User: The target is the N-terminal PH-like domain of an actinomycete NucS endonuclease: MRLVIAQCTVDYVGRLTAHLPSARRLLLFKADGSVSVHADDRAYKPLNWMSPPCWLTEESGPQSPVWVVTNKSGEQLRITVEEIEHDSSHELGVDPDW

The starting design is an 83-residue minibinder: PSDEELDRAIERILDEMGIFIKNPGYKRNFLEIVRAPMRLTKSGLLGKSSFMWLMIELFGLSPKEAEELYYRGMDAYDELEAQ

The predicted pose of the binder on its target:
């Protein structure tokens, strides 16, 4: 899994559109290909997420790179990354019944 | 505090909470993935709700367990820093 803390905007483009303004957000990229977005001023649920299968690509934006998460249906989660404050990868593995 | 000191503190907290991890490899990964968010929280990059969300999302902890781990983890971190 990959854990990112970044100042970013988020745009969802699919059957509906949604926009999250610039804020510090937690981005979780899980090994199953899912992507979740969370902010500290919210409850324990993510603000937005993409169910697998997903793939991540990077595009150039006007002033910041845009991380584009696309699913099989062609829906996009577009994350304009203004500043990365933390970016780490961790290995958890499959839950072995603890 | 060192990684080893934090890992021992996390293990003690888990034992006191009645959370038992049987698989040694999973336990090592578990401790790392609790320790890293603890350090991020102390540095001001994470808040309580994001820490709890990670514990719930990654480990399936209850909200009560995630909150207890947060407070006890922060207290242990402060104690280790004071030594």
């Amino acid at each position: 899994m990959r854990l990112v803390i970044a100042q970013c905007t988020v745009d969802y483009v699919g059957r509906l559109t949604a926009h999250l303004p610039s804020a510090r957000r937690l981005l979780l990229f899980k090994a199953d290909g899912s992507v979740s977005v969370h902010a500290d001023d919210r409850a324990y649920k993510p603000l937005n997420w993409m169910s697998p299968p997903c793939w991540l690509t990077e595009e150039s934006g006007p002033q910041s790179p845009v991380w584009v998460v696309t699913n099989k249906s062609g829906e996009q989660l577009r994350i304009t990354v203004e500043e990365i404050e933390h970016d780490s990868s961790h290995e958890l593995g499959v839950d072995p019944d603890w | 505090p060192s990684d080893e000191e934090l890992d021992r503190a996390i293990e003690r907290i888990l034992d006191e909470m009645g959370i038992f991890i049987k698989n040694p490899g999973y336990k090592r990964n578990f401790l790392e993935i609790v320790r890293a968010p603890m350090r991020l929280t102390k540095s001001g990059l994470l808040g309580k709700s994001s820490f709890m969300w990670l514990m719930i999302e990654l480990f399936g902890l209850s909200p009560k367990e995630a909150e207890e781990l947060y407070y006890r983890g922060m207290d242990a971190y402060d104690e280790l820093e004071a030594q």

Where do they meet?

Model: The binder covers a face of target strands bearing M1, L3, I5, L26, L28, K30, H38, H86 and H90, along with the D40–P46 loop and the tail ending in W98. All structures and binding changes here come from computation, not measurement.

User: Is the binder variant with F30L, L45F and E57L predicted to be stronger or weaker than the starting design?

Model: Far weaker, with no reliable pose. Originally, binder F30 rests on target W98, L45 touches target E85, and E57 forms a salt bridge with target K30. Leucine cannot keep that bridge, but no single substitution can be blamed.

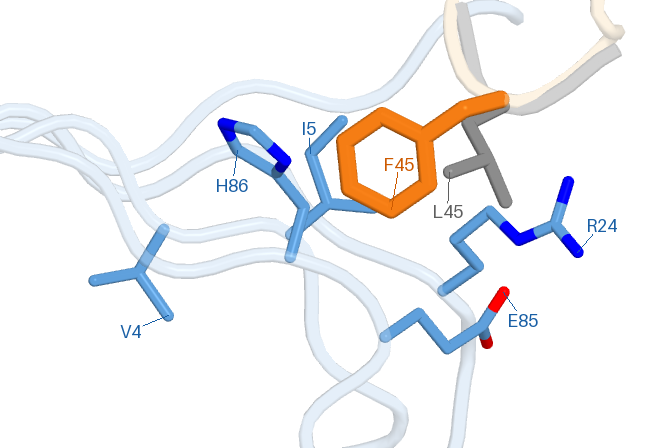
L45F overlaid on the starting pose near target R24 and E85, with the old side chain gray, the new one orange and target residues blue. Only one of the repeated predictions is pictured each time, with dashes for its possible hydrogen bonds; a bond that most other predictions lack is treated as absent in the text.

User: Can a variant with F30K, A36T and S50N out-bind the starting design?

Model: Yes, by prediction, and it becomes the parent sequence. Binder K30 still lies against target W98, and T36 packs on target H90, which alanine only grazed. N50 keeps serine's side-chain hydrogen bonds to target H38 and D40 and also reaches L26. The credit belongs to the set.

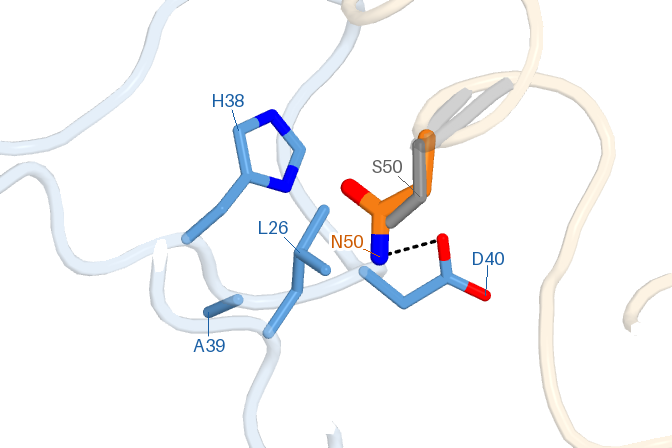
S50N beside target L26, H38 and D40.

User: Does L40Y improve binding?

Model: No, it is a large predicted regression, without a dependable pose. Binder L40 nestles against target I5 and H86, where tyrosine may be too bulky.

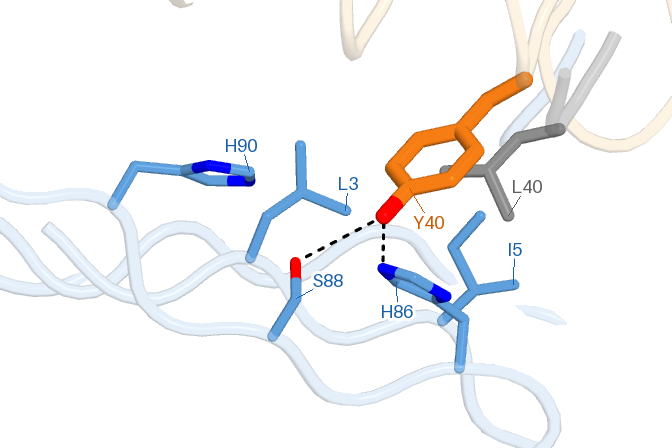
L40Y near target I5 and H86.

User: Does P37L leave binding unchanged?

Model: No, predicted binding goes up, and P37L joins the parent sequence. The proline has no steady contact, leucine only brushes target L3, and some packing on target W98 disappears. Contacts explain little here; removing a proline may steady the binder's second helix.

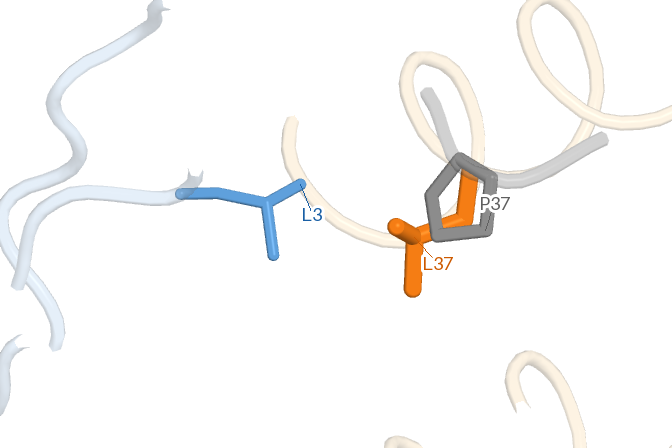
P37L beside target L3.

User: Is W53Y stronger or weaker than the parent sequence?

Model: Neither, it is predicted to be about on par, so W53 stays. The binder's tryptophan spans target L28, S36, H38 and P46, while tyrosine keeps only H38. A smaller aromatic ring apparently suffices.

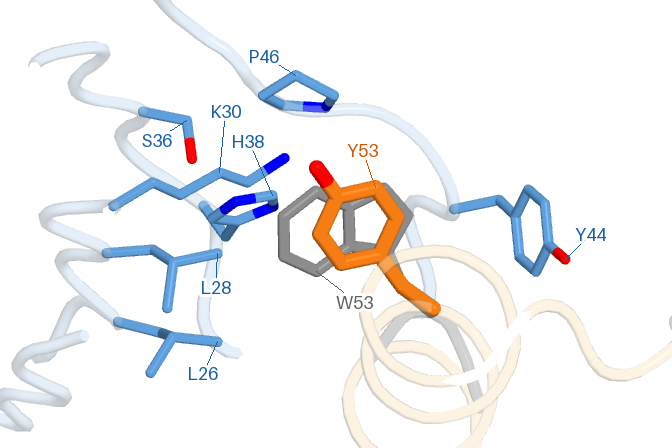
W53Y among target L28, S36, H38 and P46.

User: Can the E57A variant beat the parent sequence?

Model: No, it falls short in the prediction. Binder E57 pairs with the positive charge of target K30, whereas alanine makes no lasting contact. Losing that salt bridge is the likely cost.

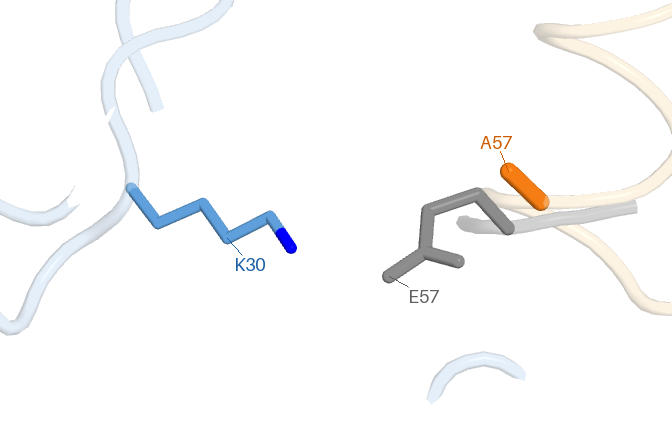
E57A opposite target K30.

User: Is L58P an improvement?

Model: No, computed binding drops sharply. Both residues touch target M1, but proline lacks a backbone amide hydrogen and probably distorts the binder's third helix. Binder E32 also loses its contacts with target H90.

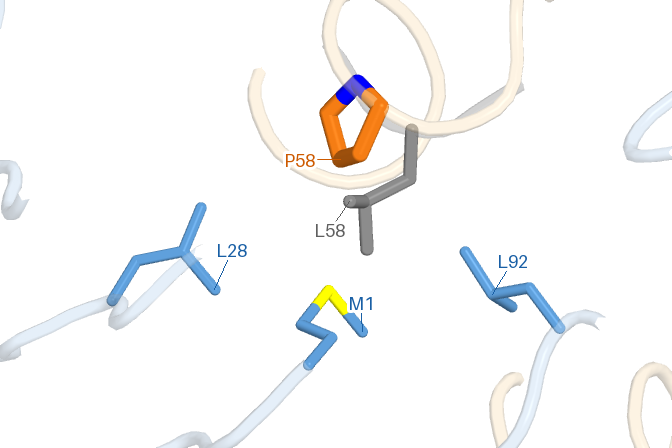
L58P near target M1, L28 and L92.

User: Do Y26R, T36A and I56K together leave binding unchanged?

Model: No, it is expected to go down. Binder Y26 lies on target G93 and D95, and arginine keeps only G93. Alanine at 36 pulls back from target H90, and lysine at 56 loses a light touch on target Y44. Any of these could contribute.

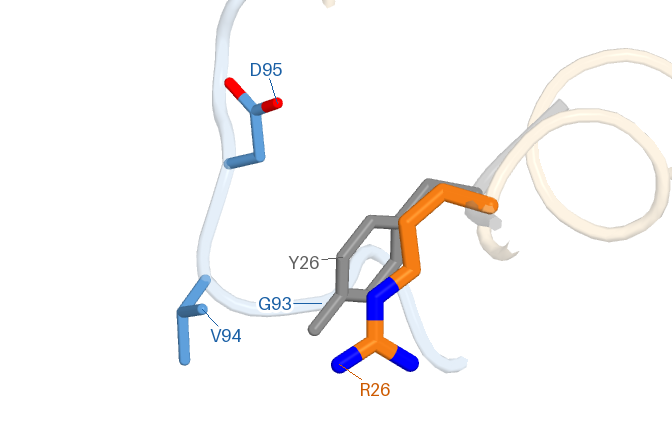
Y26R alongside target G93, V94 and D95.

User: Does L45Y make a stronger or weaker binder?

Model: A weaker one, by prediction. Tyrosine keeps the leucine's contact with target E85 and adds R24, while binder T36 slips off target H90. The contacts offer no clear explanation.

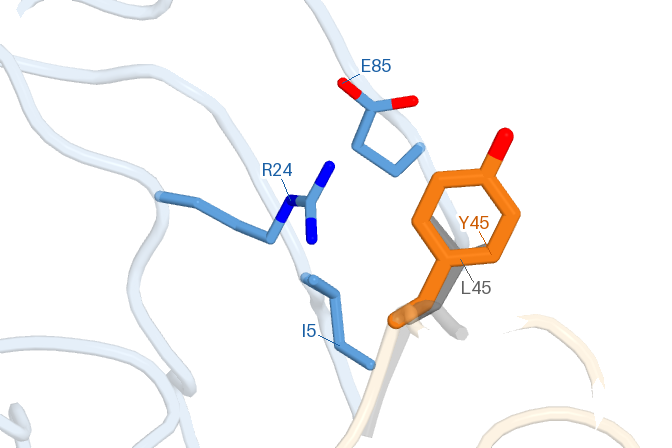
L45Y near target I5, R24 and E85.

User: Can L54D outdo the parent sequence?

Model: No, its modelled binding falls far short. Binder L54 packs against target L3 and L26; aspartate leaves both and hydrogen-bonds to target H38. That bond probably cannot repay placing a charge on a hydrophobic patch.

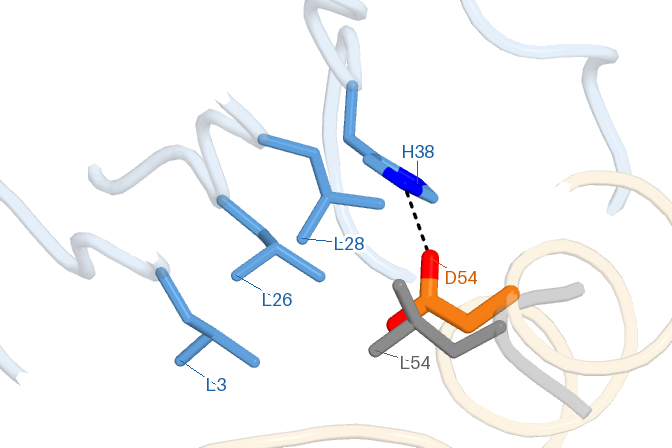
L54D among target L3, L26, L28 and H38.

User: Does L40N represent an improvement?

Model: No, a predicted regression. Asparagine still touches target I5 and H86 and even adds a hydrogen bond to H86. Taken with L40Y, this suggests the spot prefers a nonpolar side chain of moderate size.

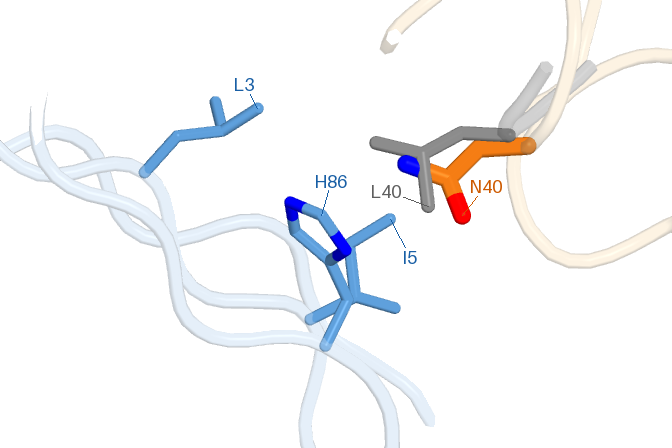
L40N near target L3, I5 and H86.

User: Is binding unchanged by N23K?

Model: Yes, essentially, in the prediction, so N23 stays. The binder's asparagine barely reaches target D95, while lysine forms a salt bridge with it. A charge pair between loops may be too mobile to add much.

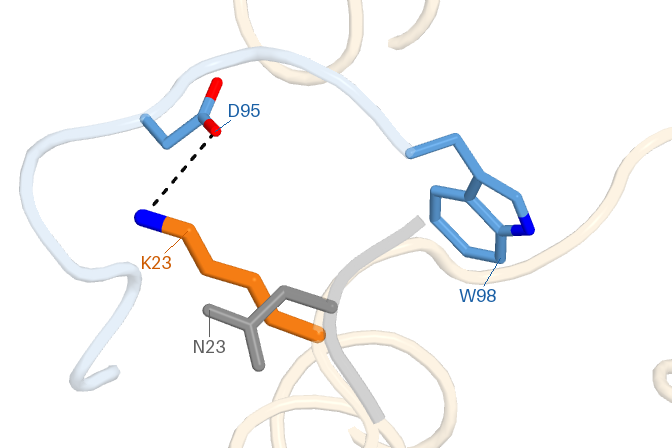
N23K near target D95 and W98.

User: Is the L61F variant stronger or weaker?

Model: It is predicted to be stronger and becomes the parent sequence. Binder L61 has no consistent contact, but phenylalanine packs against target W98, and binder K22 gains a backbone hydrogen bond to that residue. The aromatic ring plausibly helps hold the target's tail. Binder L14 and I21 also meet W98, though they do so in several weaker variants too.

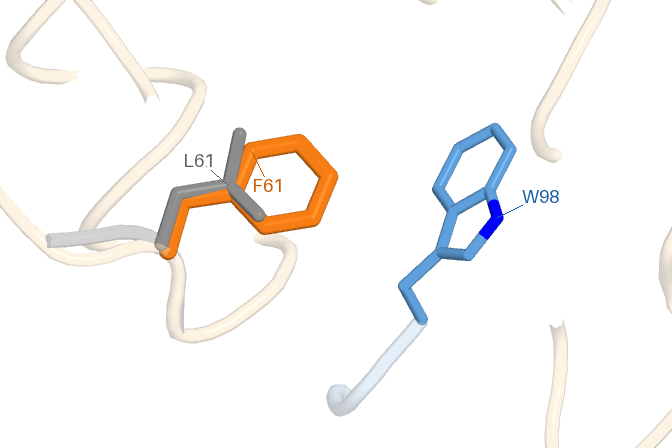
L61F beside target W98.

User: Can K30R, L46F and E57Q together out-bind that parent sequence?

Model: No, they are predicted to fall well short. Binder R30 keeps lysine's contacts with target W98 and the D97 backbone, adding a hydrogen bond to the D95 backbone. F46 presses on target L26, which leucine only skimmed. Q57 loses the salt bridge to target K30, a plausible cost given E57A, though not isolated here.

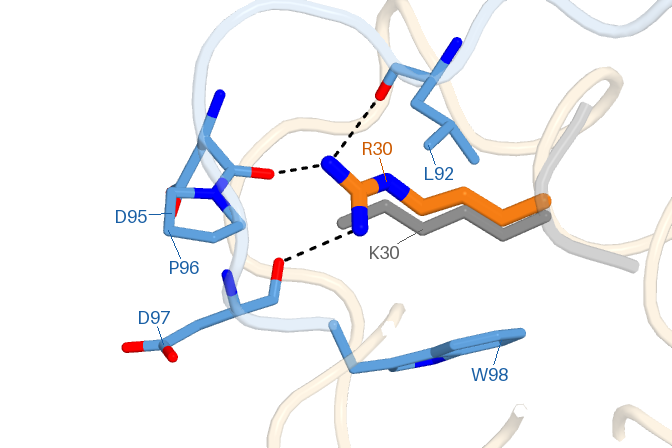
K30R alongside target D95, D97 and W98.

User: Does E32D improve binding?

Model: No, computed binding is neither better nor worse, so E32 stays. The shorter aspartate gives up glutamate's hydrogen bond and packing with target H90. New hydrogen bonds from binder G47 and S49 to the backbone of target D41 and R42 may compensate.

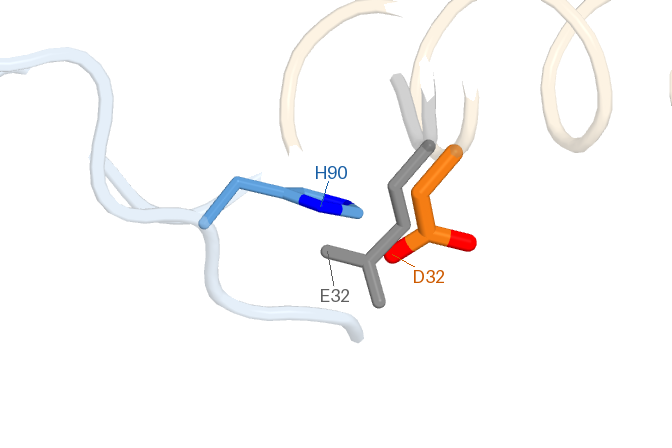
E32D beside target H90.

User: Do N29K, L46R and L58W leave binding as it is?

Model: No, predicted binding falls steeply, and no trustworthy pose emerges. In the parent sequence, N29 hydrogen-bonds to the backbone of target E91, L46 skims target I5 and L26, and L58 sits on target M1 and L28. Added charge or bulk beside those hydrophobic residues could be responsible, but the effects cannot be separated.

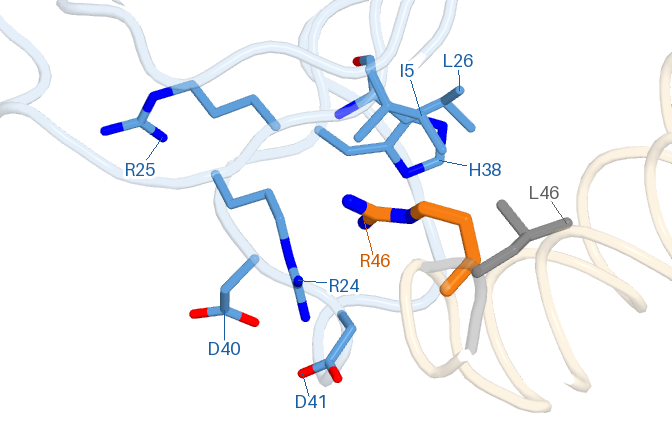
L46R near target I5, R24 and L26.

User: Which design is best overall?

Model: The one carrying F30K, A36T, P37L, S50N and L61F. Its interface is confidently modelled, and it is predicted to bind far better than the starting design: PSDEELDRAIERILDEMGIFIKNPGYKRNKLEIVRTLMRLTKSGLLGKSNFMWLMIELFGFSPKEAEELYYRGMDAYDELEAQ

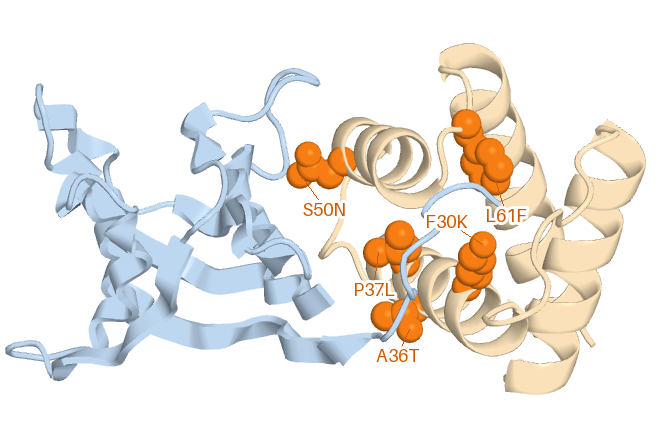
The whole final complex, with the target pale blue, the binder pale orange and side chains that differ from the start as orange spheres.

User: What does this target want from a binder?

Model: The predictions favor hydrophobic cover on its strands: binder L40 against target I5 and H86, L54 against L3 and L26, and L58 against M1 and L28. Binder position 53 accepts tryptophan or tyrosine over target H38. Around that core, they favor acidic binder E57 facing target K30, aromatic F61 against target W98, and leucine over proline at 37. Binder K30, T36 and N50 are supported only as a group.

They disfavor proline at binder position 58, aspartate at 54, tyrosine or asparagine at 40, tyrosine at 45, and losing the charge at 57. Extra polar contacts alone are no guarantee: those made by N40, D54 and K23 bring no predicted gain.